# Mutating a nanobody against a bacterial glutaredoxin-like protein

The target is a bacterial glutaredoxin-like protein: MKPIALFTLPNCKWCKEVIFYLKSKNLKYNLIDLSKNKQALIDCQKHCSGAPVLLIGNKWICGFDKNKINKELGIK

The starting nanobody, numbered sequentially along its chain: EVQLVESGGGVVQPGGSLRLSCAASGSIININLMAWYRQAPGKQRELVALIGSEGGTASADSVKGRFTISRVNAKDTVYLQMNSLRPEDTALYYCYMEENIGTGVREYWGQGTLVTVSS

Backbone model:
Amino acid sequence: MKPIALFTLPNCKWCKEVIFYLKSKNLKYNLIDLSKNKQALIDCQKHCSGAPVLLIGNKWICGFDKNKINKELGIK
Amino acid sequence: EVQLVESGGGVVQPGGSLRLSCAASGSIININLMAWYRQAPGKQRELVALIGSEGGTASADSVKGRFTISRVNAKDTVYLQMNSLRPEDTALYYCYMEENIGTGVREYWGQGTLVTVSS
Repeated sequence: MKPIALFTLPNCKWCKEVIFYLKSKNLKYNLIDLSKNKQALIDCQKHCSGAPVLLIGNKWICGFDKNKINKELGIK
Repeated sequence: EVQLVESGGGVVQPGGSLRLSCAASGSIININLMAWYRQAPGKQRELVALIGSEGGTASADSVKGRFTISRVNAKDTVYLQMNSLRPEDTALYYCYMEENIGTGVREYWGQGTLVTVSS
């Protein structure tokens, strides 16, 4: 199974929608709060302009991009 | 040992309303997320709605506009206000709370409260 890291910020509407989606598919993920992790924030900013951000295996996904998420997880 | 206790289930006519409540029997220090799940007869348990510690929410498309999840910030209590109920909402509703323990999460589940929507 590819590991899933989910990077979020407080008061992020789409972050809750991503969490809902992952939980609804019974997918496990590691939640990283960017407001409490400066290095993770720096790393995410290299790839994406805002939260949520996912790292699935080696693939960075910006925002709640369901098509890209499903592709990396093999969900049709 | 912390237990989640649901209340507020019952029998209601279509179009009616119910408010589910769930309280922890003790204190959960670092609650990350609270949620309601439901399981209808012959179906898998499904996530209905969730609320984060900051108050942000998400819910299933099938209940959007009808169900509202809320929490009391000073207490380990979560509510589900259910309006415009339909027969397809009939299910055992489970309270869920998630505690951040630094190295992972600890999950708490209630025993469930039955909601029956019938004419």

All structures and binding changes here come from a computer model's assessment of each variant, not from measurement.

## Round 1: I29Y

Binder I29, in CDR1, has no consistent contact with the target. What does I29Y do?

Prediction: The modelled interaction is essentially unchanged. The tyrosine finds no lasting partner either, which probably explains the indifference. The starting design remains the incumbent, the best design so far.

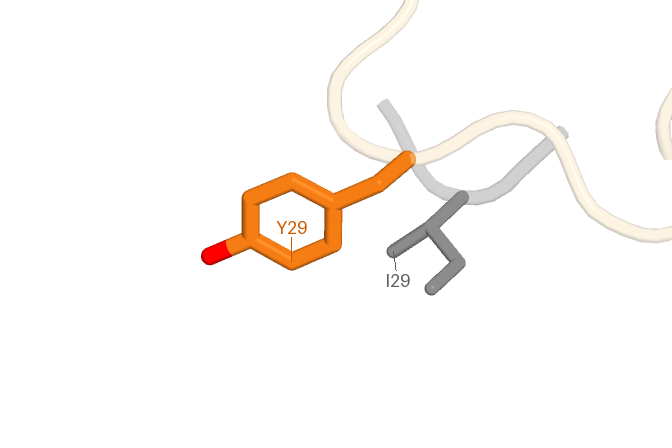
I29Y, with the old side chain gray and the new one orange; target residues, blue in other close-ups, are too distant to appear. These views use one predicted model apiece and draw its polar contacts as dashes; some don't hold up in repeat predictions, and the text doesn't count them.

## Round 2: E54F and G56R

In CDR2, E54 forms a salt bridge with target K16, which G56 only grazes. How do E54F and G56R fare together?

Prediction: The pair is computed to be unfavorable, and the incumbent stays. The model cannot place this variant reliably. Removing an acid and adding a positive charge beside a lysine plausibly makes a poor match, though neither mutation is tested alone here.

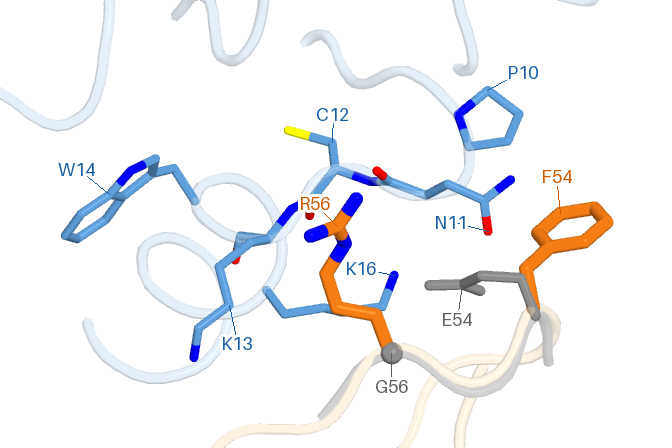
E54F and G56R laid onto the incumbent's pose, near target N11, K13 and K16.

## Round 3: S59D and N100Y

S59 in CDR2 brushes target F20, while N100 in CDR3 has no regular partner. What follows from S59D with N100Y?

Prediction: The combination is predicted to boost binding, and both mutations are kept. D59 still only brushes F20, while Y100 lightly reaches target L31, I32 and D33. Binder E54 trades its salt bridge with target K16 for packing against P10 and N11, and target E17 loses its contact with binder A58 and its salt bridge with binder K64. The gain may come from this resettling, but cannot be assigned to either mutation.

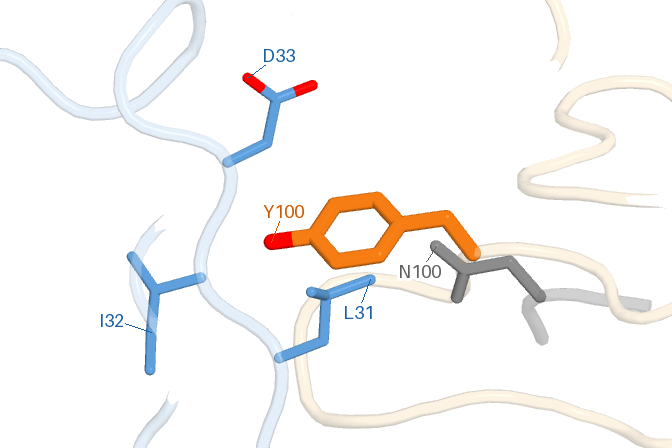
N100Y beside target L31, I32 and D33.

## Round 4: A58G and E98S

A58 in CDR2 rests against target K16 and F20, and E98 in CDR3 forms a salt bridge with target K23. What happens with A58G and E98S?

Prediction: The modelled interaction gets much weaker, so neither is adopted. No dependable binding pose emerges. The binder gives up both a packing methyl group and a charge partner for the target's helix, and either loss could be responsible.

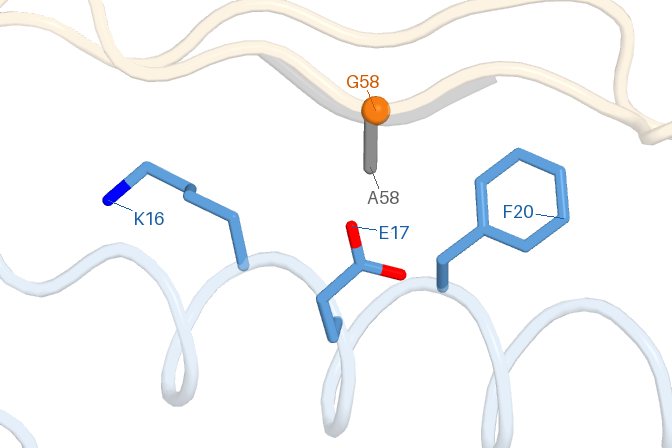
A58G superimposed on the incumbent's pose, with target K16, E17 and F20.

## Round 5: E98A

Binder E98 pairs with the positive charge of target K23. What is the effect of E98A alone?

Prediction: This mutation is predicted to destabilize the complex severely, and E98 stays. The model no longer settles on a pose. Alanine has neither the reach nor the charge to pair with K23, suggesting that this salt bridge anchors the interface.

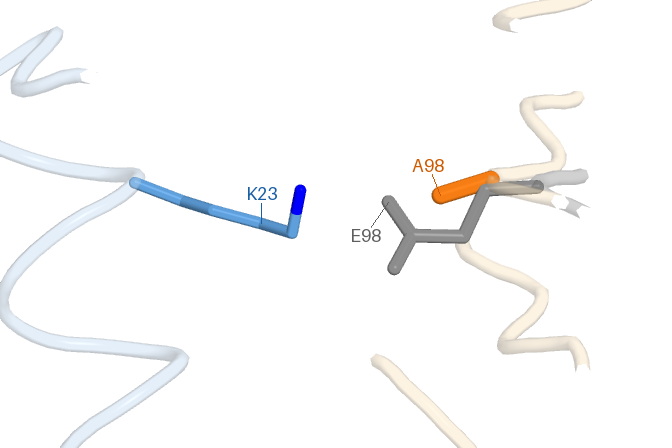
E98A laid onto the incumbent's pose, opposite target K23.

## Round 6: G52M and E54D

In CDR2, G52 skims target K16, and E54 lies against target loop residues P10 and N11. How does the design respond to G52M with E54D?

Prediction: By the model, it is about as likely to bind as before, and the incumbent holds. M52 packs against target K16 and I19, while D54 contacts N11 and hydrogen-bonds to its backbone. However, position 54 lets go of P10, and binder L50 loses its contact with K16. Gains and losses may cancel.

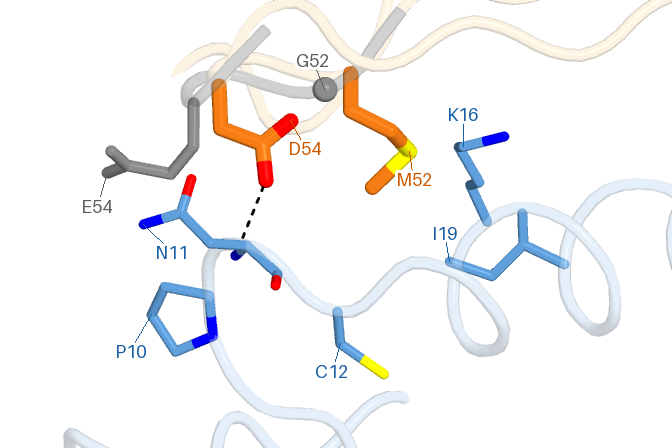
G52M and E54D among target P10, N11, K16 and I19.

## Round 7: M34V and D59S

M34 in CDR1 makes no sustained target contact, and D59 sits at the fringe of target F20. What comes of M34V together with the reversion D59S?

Prediction: The pair is predicted to diminish binding and is discarded. V34 remains out of contact and S59 still only grazes F20, so the contacts do not explain the decline.

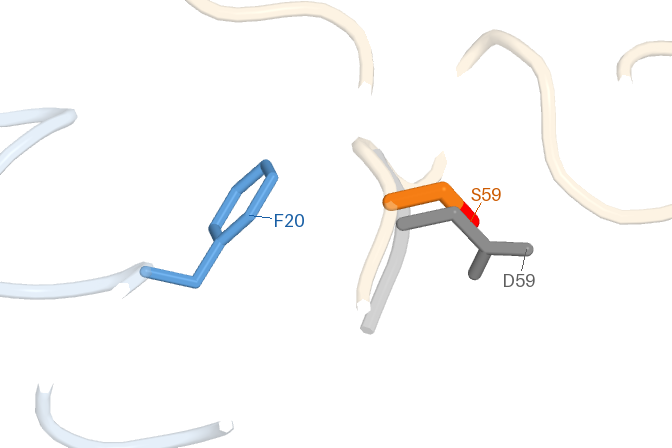
D59S next to target F20.

## Round 8: G56V

Binder G56 has only glancing contact with target K16. What does a branched side chain do here, in G56V?

Prediction: The modelled interaction gets stronger, and V56 joins the incumbent. The valine nestles against target N11, K13 and K16. Binder T57 gains a backbone hydrogen bond to K13, and binder A58 regains contact with target E17. Lysines have long hydrocarbon stems beneath their charged tips, which probably give a compact nonpolar residue a suitable surface.

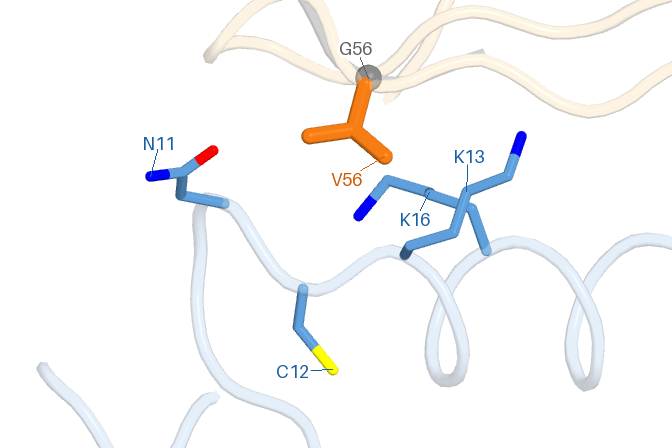
G56V with target N11, C12, K13 and K16.

## Round 9: E98M

Binder E98 still forms its salt bridge with target K23. How does E98M, which supplies an uncharged side chain of similar length, compare?

Prediction: The variant is far less likely to bind, by the model, and is dropped. Its position on the target becomes uncertain. Since methionine fails as alanine does, the negative charge appears to matter more than simply filling the space.

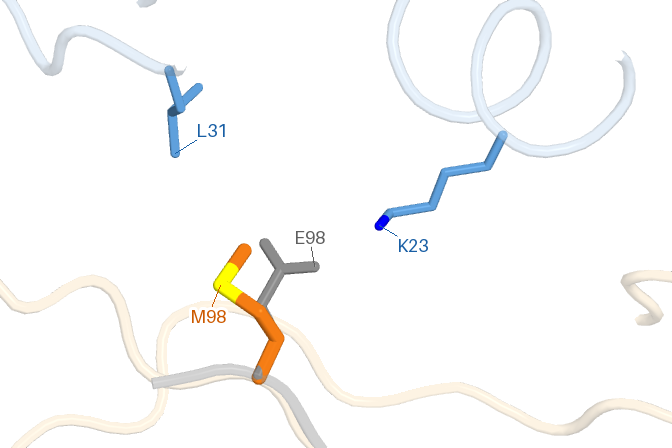
E98M overlaid on the incumbent's pose, with target K23 and L31.

## Round 10: G52P

G52 in CDR2 just reaches target K16. What is the result of G52P?

Prediction: Proline is computed to be highly unfavorable, so glycine remains. No trustworthy pose is found. Methionine is tolerated here alongside E54D in round 6, so bulk alone is an unlikely cause. Proline restricts the backbone and lacks an amide hydrogen, and may therefore distort CDR2.

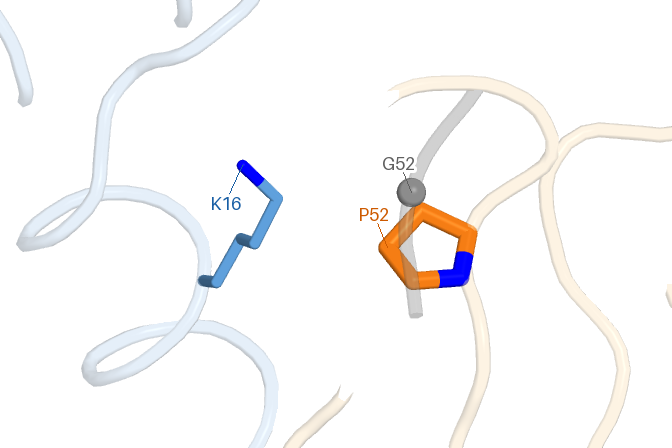
G52P near target K16.

## Round 11: A58G

Binder A58 now sits against target K16, E17 and F20. What happens when A58G is made by itself?

Prediction: Removing the methyl group is predicted to diminish binding sharply, and A58 is retained. G58 keeps only a faint contact with F20. Binder L50 also loses target I19, and binder E54 loses target P10. The alanine probably both fits snugly against the helix and steadies CDR2 better than flexible glycine.

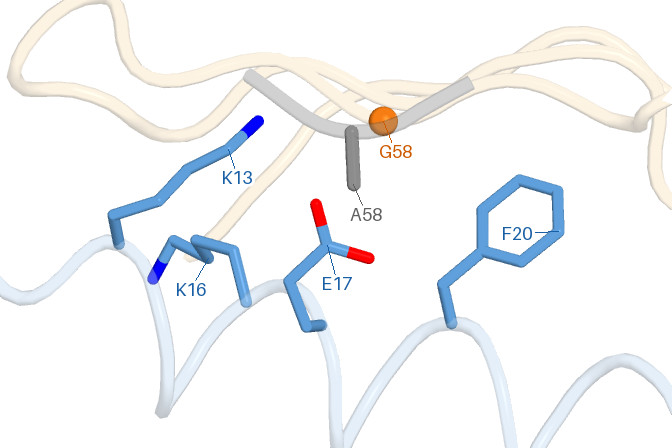
A58G facing target K13, K16, E17 and F20.

## Round 12: E54D and V105L

Binder E54 leans on target P10 and N11, while V105 in CDR3 has no persistent contact. What do E54D and V105L do together?

Prediction: They are predicted to stabilize the complex, and both carry forward. D54 packs against target N11, hydrogen-bonds to its backbone and forms a salt bridge with target K16 that is absent in round 6. L105 stays out of contact. The shorter acid seems the likelier contributor, although no variant isolates it.

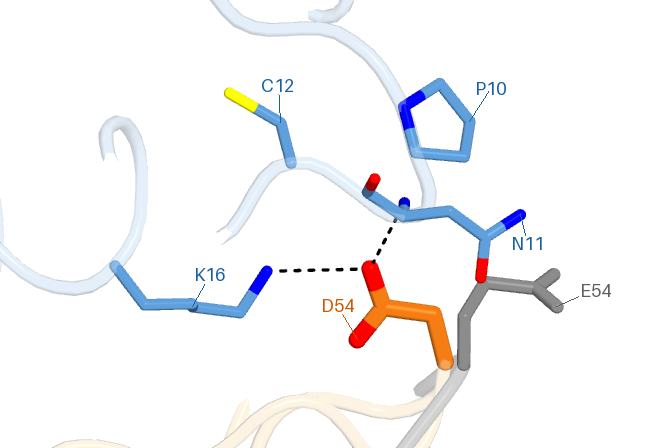
E54D beside target P10, N11, C12 and K16.

## Round 13: Y100F

By now, binder Y100 packs against target L31. What does removing its hydroxyl through Y100F change?

Prediction: The mutation is computed to be roughly neutral, and the incumbent keeps Y100. F100 rests on L31 as well, suggesting that the ring supplies the contact and the hydroxyl adds little.

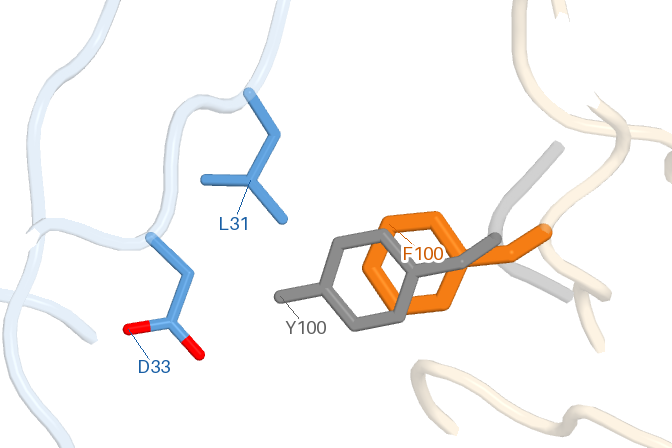
Y100F with target L31 and D33.

## Round 14: L33M and L50F

L33 in CDR1 lies against target K23, and L50 in CDR2 covers target K16, I19 and F20. How do L33M and L50F fare?

Prediction: The modelled interaction gets far weaker, and both leucines stay. The new residues touch the same partners, but binder Y96 loses a hydrogen bond to K23, and binder Y100 comes away from target L31. The bulkier ring or the longer methionine may shift the fit enough to disturb CDR3.

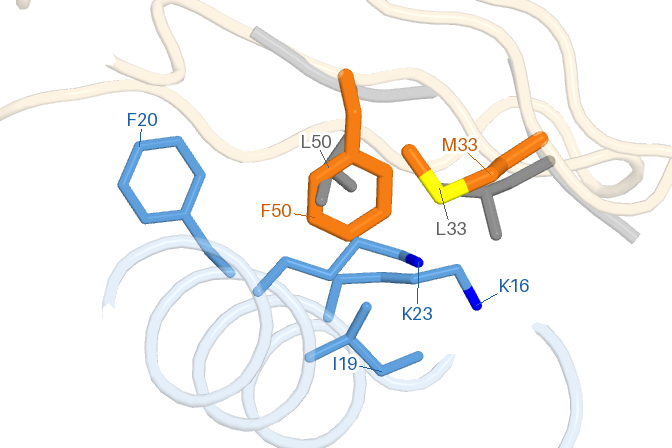
L33M and L50F against target K16, I19, F20 and K23.

## Round 15: G104R and R106Y

Neither G104 nor R106, both in CDR3, keeps contact with the target. What is the effect of G104R with R106Y?

Prediction: This variant is more likely to bind, by the model, and becomes the incumbent. Neither new residue engages the target consistently, so the contacts offer no explanation. An indirect effect on the shape of CDR3 is possible.

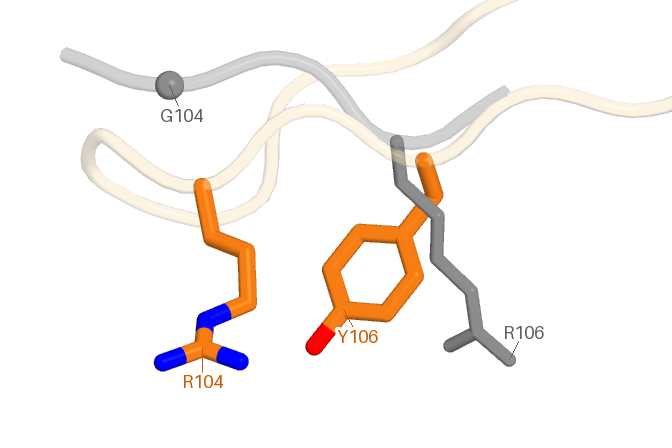
G104R and R106Y, with no target residue near enough to show.

## Round 16: D54F

Binder D54 hydrogen-bonds to the backbone of target N11 and pairs with the charge of target K16. What does D54F do?

Prediction: The mutation is predicted to destabilize the complex greatly, and D54 is kept. The model cannot position the binder with confidence. Phenylalanine can form neither polar link, and its ring may be too large for this spot beside the target loop. This agrees with round 2.

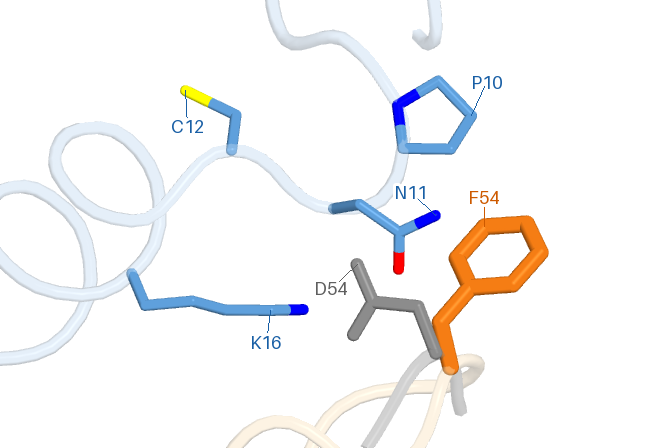
D54F near target P10, N11, C12 and K16.

## Round 17: L50F and G52K

Binder L50 presses against target K16, I19 and F20, while G52 lightly meets K16. What follows from L50F with G52K?

Prediction: The pair is computed to be strongly unfavorable, leaving the incumbent in place. No reliable arrangement of the complex emerges. K52 may repel target K16, and F50 may crowd the helix. Both variants containing L50F fare badly, but each carries a second mutation.

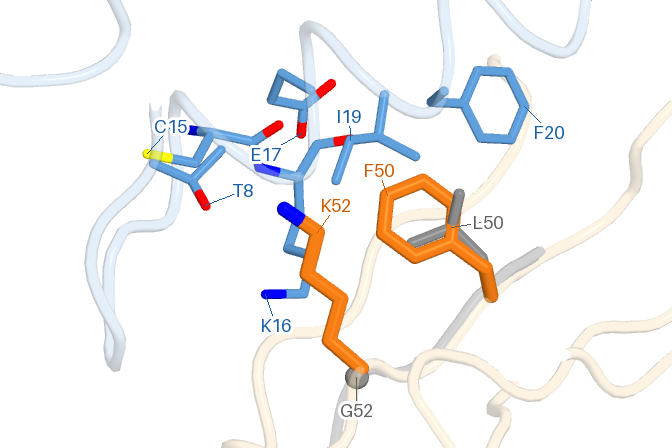
L50F and G52K laid onto the incumbent's pose, near target K16, E17, I19 and F20.

## The final design

The best design is the incumbent from round 15, which is far more likely to bind than the starting nanobody, by the model. It carries E54D, G56V, S59D, N100Y, G104R, V105L and R106Y.

Its sequence: EVQLVESGGGVVQPGGSLRLSCAASGSIININLMAWYRQAPGKQRELVALIGSDGVTADADSVKGRFTISRVNAKDTVYLQMNSLRPEDTALYYCYMEEYIGTRLYEYWGQGTLVTVSS

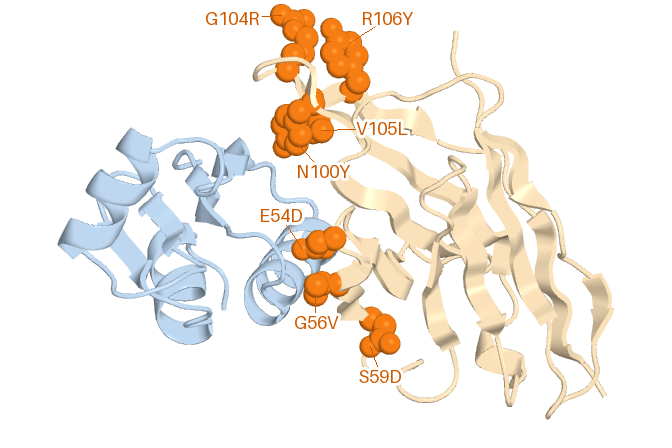
The final complex, with the target pale blue, the binder pale orange and side chains that differ from the start as orange spheres.

## What this target wants

The confidently modelled final interface centers on the target's lysine-bearing helix, and the predictions favor two well-placed acids against it. Binder E98 pairs with target K23, which also hydrogen-bonds to binder Y96. Binder D54 links target K16 and the N11 backbone.

Around these, the predictions favor small or medium nonpolar side chains. Binder L47, L50, A58 and A60 gather around target F20, binder L33 meets K23, and binder V56 fits against N11, K13 and K16. At binder position 100, either tyrosine or phenylalanine can cover target L31.

The predictions argue against removing the acid at binder position 98, or placing phenylalanine at 54, glycine at 58 or proline at 52. Phenylalanine at 50 and positive charges at 52 or 56 also look risky, although that evidence comes only from paired mutations.